The starting design is a 67-residue minibinder that lays two helices against its target, an AhpC/TSA family protein from Methylophilaceae.

Target: MNKKWIWALLVCLVSLPVYADGFQVFQSGSRQAIEQRHAGKAMIMAFWSLDCTYCADDLAALGEVVRQHPAVRFVIVNTDQDHAAEAAVFLDRLKLPVHERWQFGQVDVERLRYNIDRHWYGELPRTYFYNQRREVQIVSGKPDAAWLKRWTMSLQ

Starting binder: EKKYTENEFIKEAYRFYLEIYFKDPKKASRIAKKFYKEKRKKIKKIKKKGYILESELKKFMDKFLNQ

Structure prediction before any mutation:
Amino acid sequence: MNKKWIWALLVCLVSLPVYADGFQVFQSGSRQAIEQRHAGKAMIMAFWSLDCTYCADDLAALGEVVRQHPAVRFVIVNTDQDHAAEAAVFLDRLKLPVHERWQFGQVDVERLRYNIDRHWYGELPRTYFYNQRREVQIVSGKPDAAWLKRWTMSLQ
Amino acid sequence: EKKYTENEFIKEAYRFYLEIYFKDPKKASRIAKKFYKEKRKKIKKIKKKGYILESELKKFMDKFLNQ
């Protein structure tokens, strides 16, 4: 057997980096990979943190949209670089219908945010709303119910 | 004296860090860990007090001008 084949098998056994509490590691390029994976589908990508005052209410409201519109993909990204176990407990209490959950990797946070969106200063909650054609609307803060209704209607 | 909200502080801190990064990326890398820690400490104080004064914001930035 070829030594290159044995090496390829060992490389294939190396999993993508994942935090112990079921988060995928968010790094440079992760936004684009998520967008490509959900191309052709409406998607909510929501950034949050543990010390964000309004993030619990925001995530709960977004989750309700997804429950009522199951074709919408729901991706959440924790901007904390530590406390993954606490973050998992927090999310478990909300019982969110998420498709993917991510946490920021051990990188320079300001440069990571610049890579994600140079116009994002780090304010939370911050949410990217994609329609089926990859057109994006961006909301900082918790969108009100009327805005969420208009966005879901635009998907029809 | 001008008072900055949490979000206004976050915006100013981000703008300041990027100015360092684009002028001197090696310096930005050297200070990155300390900058993040100090920013988080300041955010905690702003959450309790409700604001940060312009003089306190300038003091925060001054910590990094000579590094």

The binder's first helix runs along target residues Y121, Y114, R111 and D108. Its second helix covers the target's V109 and offers positive charges to D51 and E110. All structures and binding outcomes here are computed, not measured.

## K11F/K39R

Problem: Binder K11 rests on target Y121, while binder K39 forms a salt bridge with target E110, close to R113. Which binds more strongly, K11F/K39R or its parent, the starting design?

Solution: The parent, by a wide predicted margin. The mutant has no reliable placement, so neither swap can be singled out.

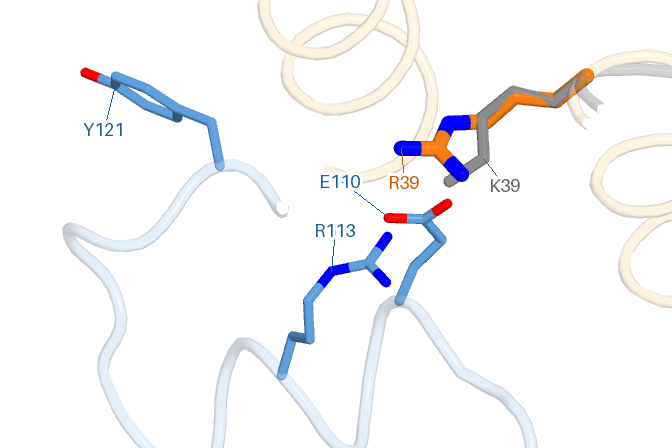
K39R overlaid on the parent's pose, with the old side chain gray, the new one orange, and target E110, R113 and Y121 blue. In every panel, a dashed line is a polar contact in that particular model; the text counts only contacts that most of the models share.

## Y14H

Problem: In the binder's first helix, Y14 lies against target Y121 and hydrogen-bonds to the target backbone at R118. Does Y14H leave binding intact?

Solution: Yes, and predicted binding improves greatly. H14 still touches Y121, now lies against target E110, and hydrogen-bonds to E110 and the backbone of target W120. The smaller, polar ring probably fits between these partners better than tyrosine. This mutant becomes the parent.

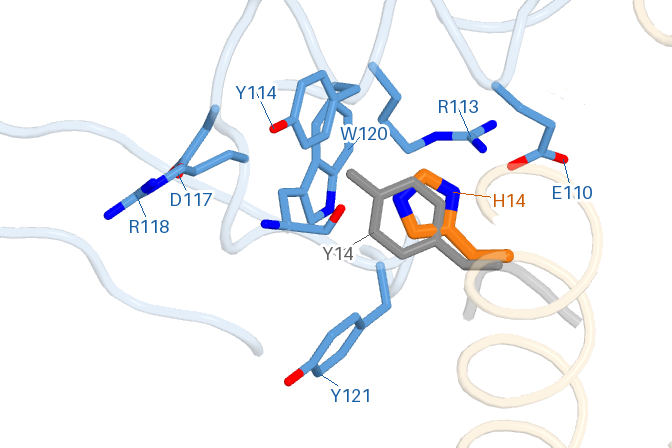
Y14H among target E110, R118, W120 and Y121.

## K11H/K44I

Problem: Binder K11 leans on target Y121, and K44, in the second helix, grazes target D51. Would K11H/K44I outcompete the parent?

Solution: No, it is predicted to lose badly. With no trustworthy complex to inspect, the cause stays open.

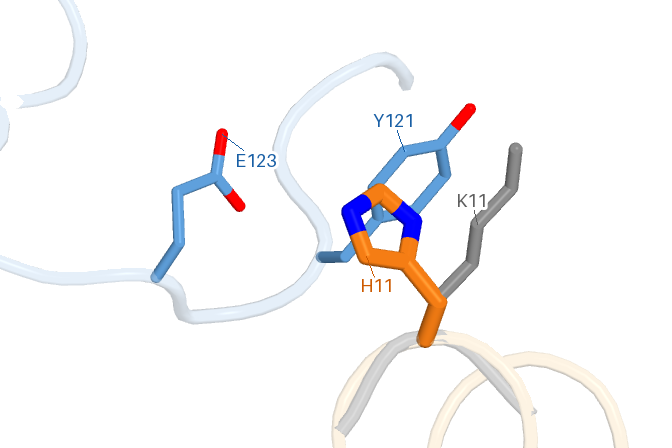
K11H overlaid on the parent's pose, near target Y121 and E123.

## Y17N/A28K

Problem: Binder Y17 hydrogen-bonds to target D108 and lies across D108 and E110, while binder A28 just brushes D108. Which binds more strongly, Y17N/A28K or the parent?

Solution: The prediction heavily favors the parent and leaves the mutant's position uncertain. Asparagine may be too short to replace the tyrosine, though A28K could also contribute.

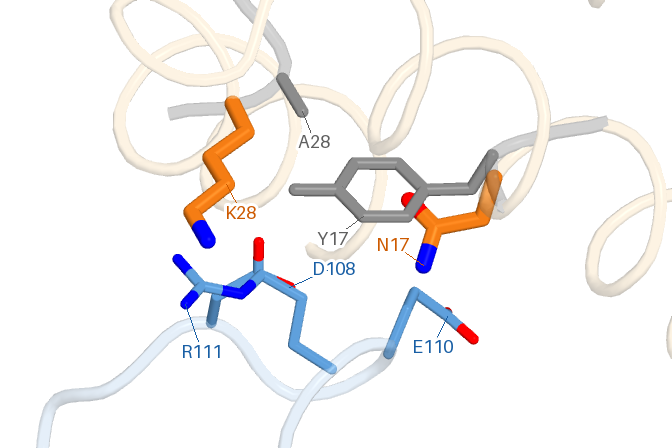
Y17N/A28K overlaid on the parent's pose, near target D108, E110 and R111.

## F35M/K39S

Problem: From the second helix, F35 presses on target E110 and K39 pairs with its charge. Does F35M/K39S leave binding intact?

Solution: No, predicted binding falls sharply, and no dependable pose emerges. Removing both the ring and the charge may leave E110 poorly held.

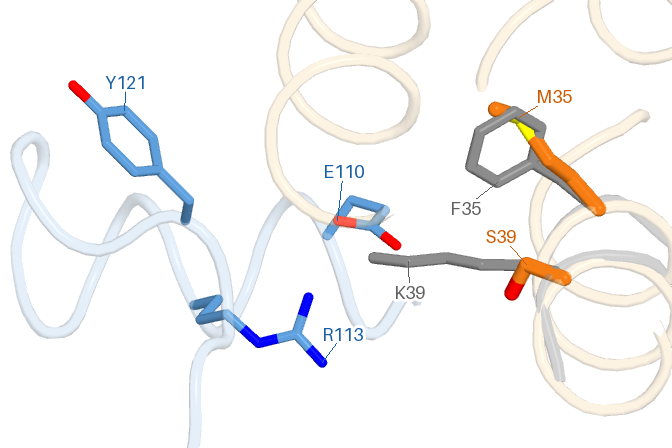
F35M/K39S overlaid on the parent's pose, near target E110, R113 and Y121.

## I10K

Problem: I10, in the first helix, sits against the target loop at Y121 and G122. Would I10K outcompete the parent?

Solution: No, it is expected to fall far behind. Its placement is unresolved, but this patch of ring and backbone plausibly prefers a branched, nonpolar side chain to a flexible, charged one.

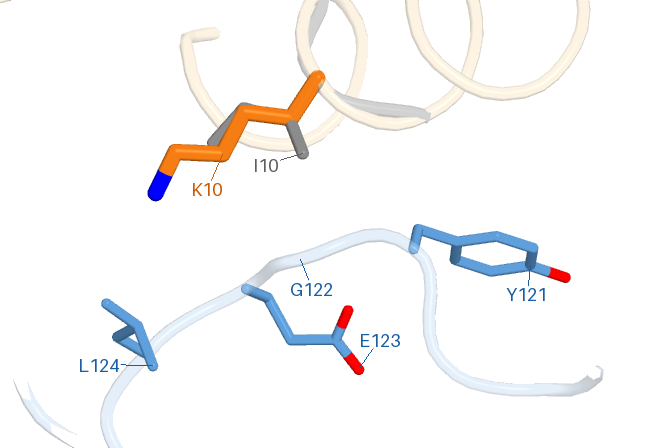
I10K overlaid on the parent's pose, near target Y121, G122 and E123.

## H14Y/Y36R

Problem: Binder H14 engages target E110, W120 and Y121, and binder Y36 covers target V109. Which binds more strongly, H14Y/Y36R or the parent?

Solution: The parent is predicted to be far stronger, and the mutant cannot be placed with confidence. Undoing the favorable Y14H probably contributes, while the share due to Y36R is unknown.

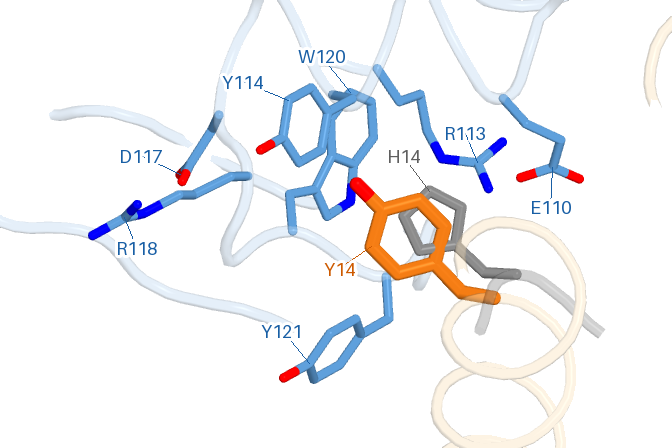
H14Y among target E110, R118, W120 and Y121.

## Y36M

Problem: The ring of Y36 reaches from the second helix to target V109. Does Y36M leave binding intact?

Solution: No, modelled binding is much weaker. M36 still touches V109, but binder H14 loses its bond to target W120, binder A32 leaves target D108, and binder R40 loses a salt bridge with target D82. The ring may help seat the wider interface.

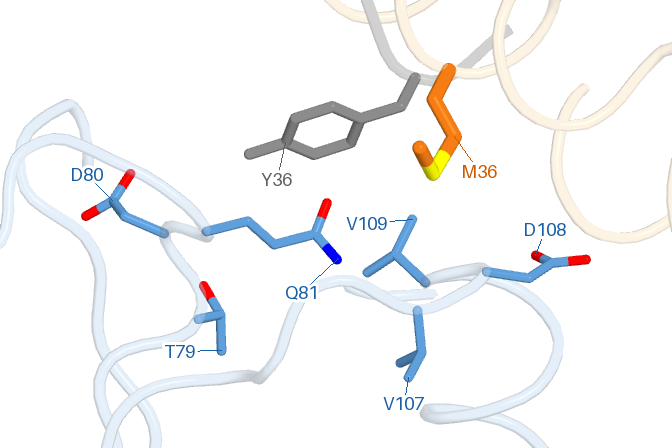
Y36M near target Q81, D108 and V109.

## K47E

Problem: K47, in the second helix, hydrogen-bonds to the backbone of target D51. Would K47E outcompete the parent?

Solution: No, the prediction is a heavy loss, with no settled pose. A negative charge is probably unwelcome beside D51.

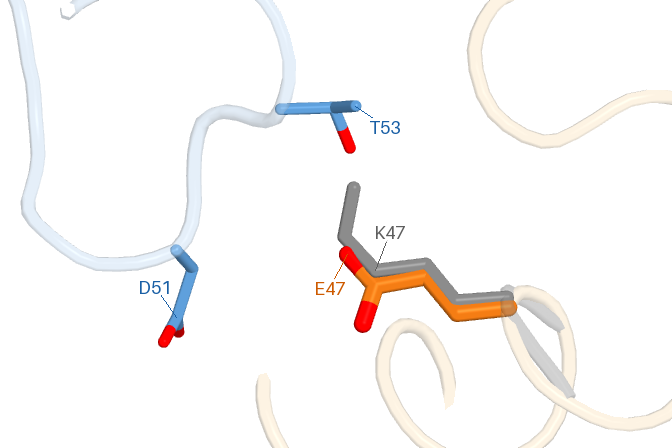
K47E overlaid on the parent's pose, near target D51 and T53.

## Y36E

Problem: Return to binder Y36, resting on target V109. Which binds more strongly, Y36E or the parent?

Solution: The parent is predicted to, though by less than it beats Y36M. E36 keeps the V109 contact and forms a salt bridge with target R113, but sits near the like charge of target E110. Binder H14 no longer lies against E110, and binder R40 parts from target D82. The new bridge may partly offset the missing ring.

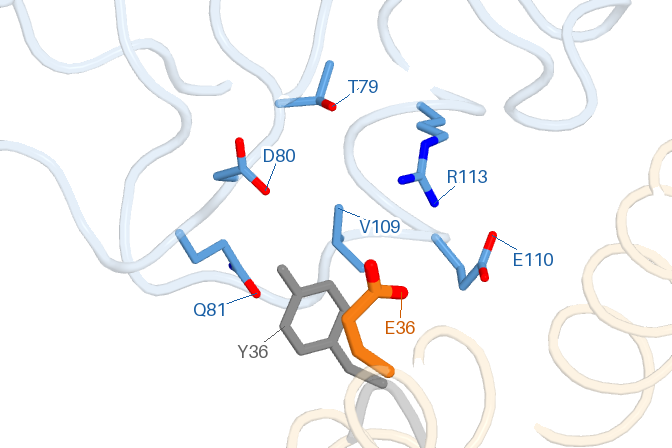
Y36E near target V109, E110 and R113.

## R40E

Problem: In the parent's second helix, R40 forms salt bridges with target D51, D80 and D82. Does R40E leave binding intact?

Solution: No, computed binding is severely impaired. No reliable pose shows why, but this acidic cluster would likely repel glutamate.

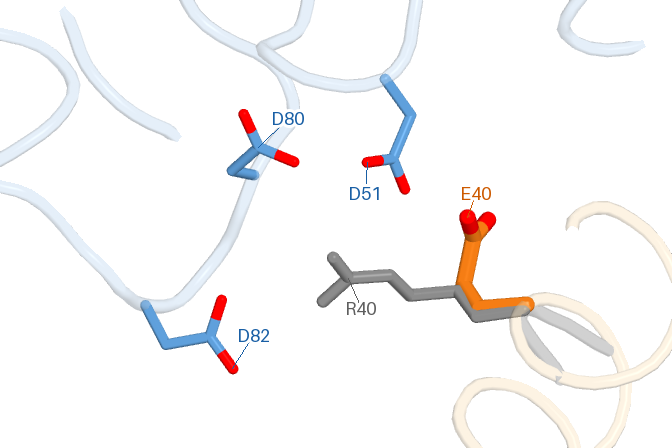
R40E overlaid on the parent's pose, near target D51, D80 and D82.

## H14S

Problem: Binder H14 nestles against target E110 and Y121, hydrogen-bonding to E110 and the W120 backbone. Would H14S outcompete the parent?

Solution: No, it is predicted to be far weaker. S14 hydrogen-bonds to E110 and the Y121 backbone and still touches Y121, but loses the W120 bond and the packing against E110. Hydrogen bonds alone seem insufficient: serine may be too small here, as tyrosine may be too large.

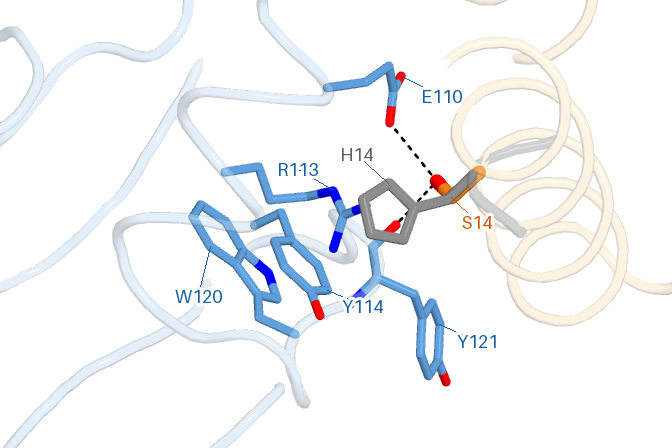
H14S among target E110, W120 and Y121.

## F22Y/K44Q

Problem: Binder F22 meets the ring of target Y114, and binder K44 skims target D51. Which binds more strongly, F22Y/K44Q or the parent?

Solution: The parent, by a large computed margin. The mutant's contacts are too uncertain to explain why such modest swaps cost so much.

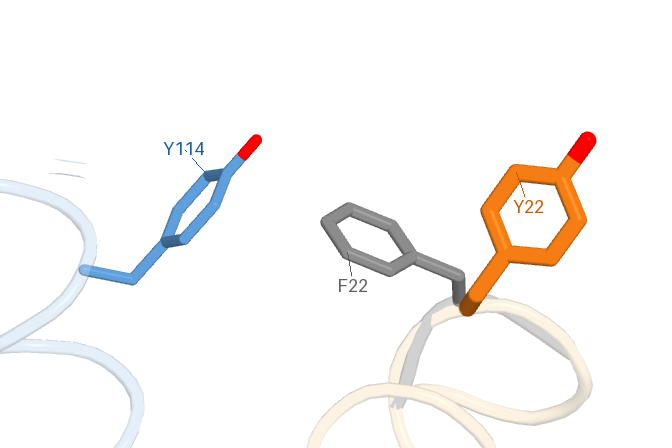
F22Y overlaid on the parent's pose, beside target Y114.

## I10L/F22L

Problem: Along the first helix, I10 touches target Y121 and G122, and F22 touches target Y114. Does I10L/F22L leave binding intact?

Solution: No, predicted binding drops steeply. L10 keeps Y121 but trades G122 for target E123, while L22 makes no lasting contact. Shape and reach apparently matter beyond hydrophobicity, though either swap could be responsible.

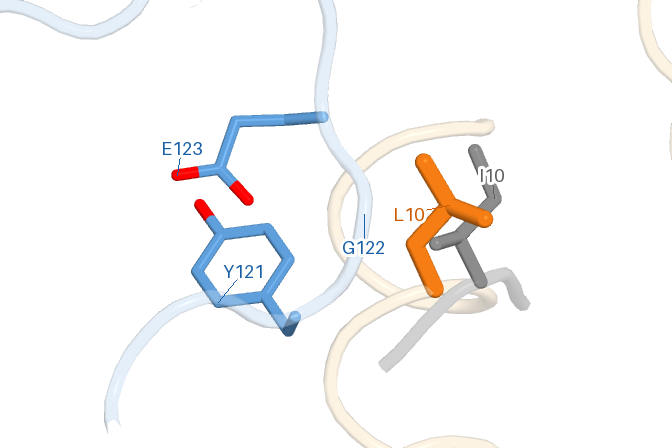
I10L near target Y121, G122 and E123.

## L18W/K47S

Problem: Binder L18 lies against target Y114, and binder K47 bonds to the backbone of target D51. Would L18W/K47S outcompete the parent?

Solution: No, it is expected to lose heavily, and its binding geometry is unclear. Tryptophan may crowd Y114, serine may fall short of D51, or both.

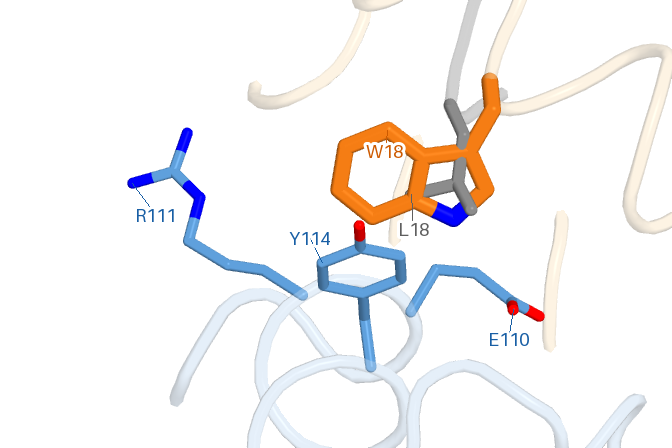
L18W near target E110, R111 and Y114.

## K39L/K47R

Problem: Binder K39 pairs with target E110, and binder K47 reaches the backbone of target D51. Which binds more strongly, K39L/K47R or the parent?

Solution: The parent is predicted to bind far better. The mutant lacks a convincing pose. Leucine cannot form the E110 salt bridge, a plausible cause, but K47R is not tested alone.

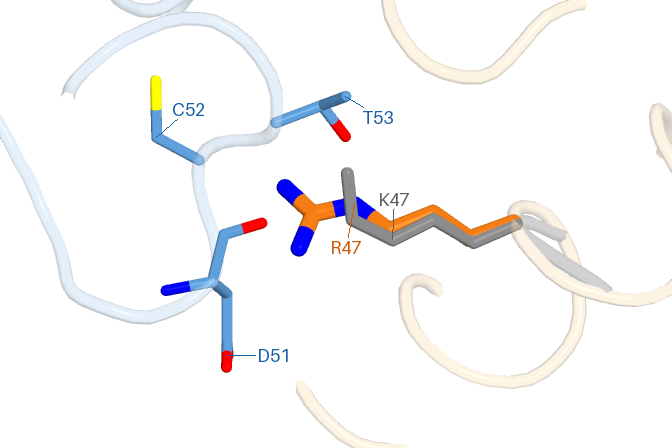
K47R overlaid on the parent's pose, near target D51, C52 and T53.

## R15L/K47Q

Problem: R15, in the first helix, has no consistent target contact, while binder K47 hydrogen-bonds to the backbone of target D51. Does R15L/K47Q leave binding intact?

Solution: Yes, and predicted binding improves. L15 settles onto target Y121, and Q47 keeps the backbone bond without a charge. Binder Y36 gains a hydrogen bond to target D82 and binder K44 closes onto D51, although H14 gives up its bond to target W120. Extra nonpolar cover for Y121 may help, but the credit cannot be divided. Both swaps are kept.

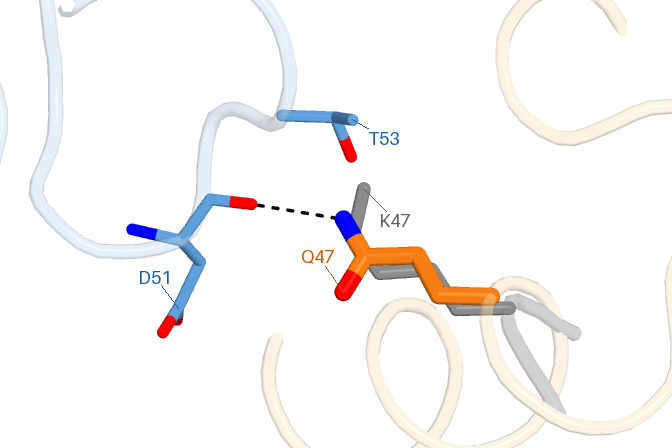
K47Q near target D51 and T53.

## What this target wants

The best design overall is Y14H/R15L/K47Q, predicted to bind far better than the start, with a confidently modelled interface.

Final binder: EKKYTENEFIKEAHLFYLEIYFKDPKKASRIAKKFYKEKRKKIKKIQKKGYILESELKKFMDKFLNQ

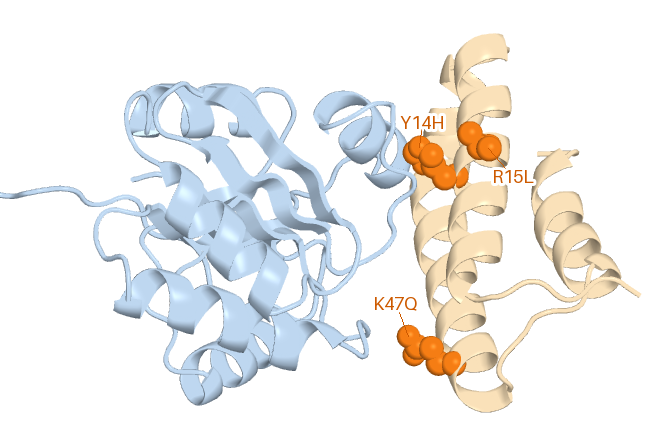
The final complex, with the target pale blue, the binder pale orange, and the side chains changed by Y14H/R15L/K47Q as orange spheres.

On the binder's first helix, the predictions favor histidine at position 14, a compact ring that both touches and hydrogen-bonds to target E110. Around it, I10, L15 and the hydrocarbon stem of K11 cover the target's Y121–G122 loop. Nonpolar L18 and F22 meet target Y114, while Y17 and Y21 combine packing with hydrogen bonds to target D108 and R111, respectively.

On the second helix, they favor tyrosine at 36, against target V109 and Q81, and positively charged R40 facing target D51 and D82. Binder F35 and K39 hold target E110, while K44 pairs with D51, though these positions change only alongside others. Position 47 accommodates a long hydrogen-bond donor, lysine or glutamine.

The single swaps give the clearest predicted warnings: avoid glutamate at binder positions 40 and 47, lysine at 10, serine or tyrosine at 14, and methionine or glutamate in place of the ring at 36.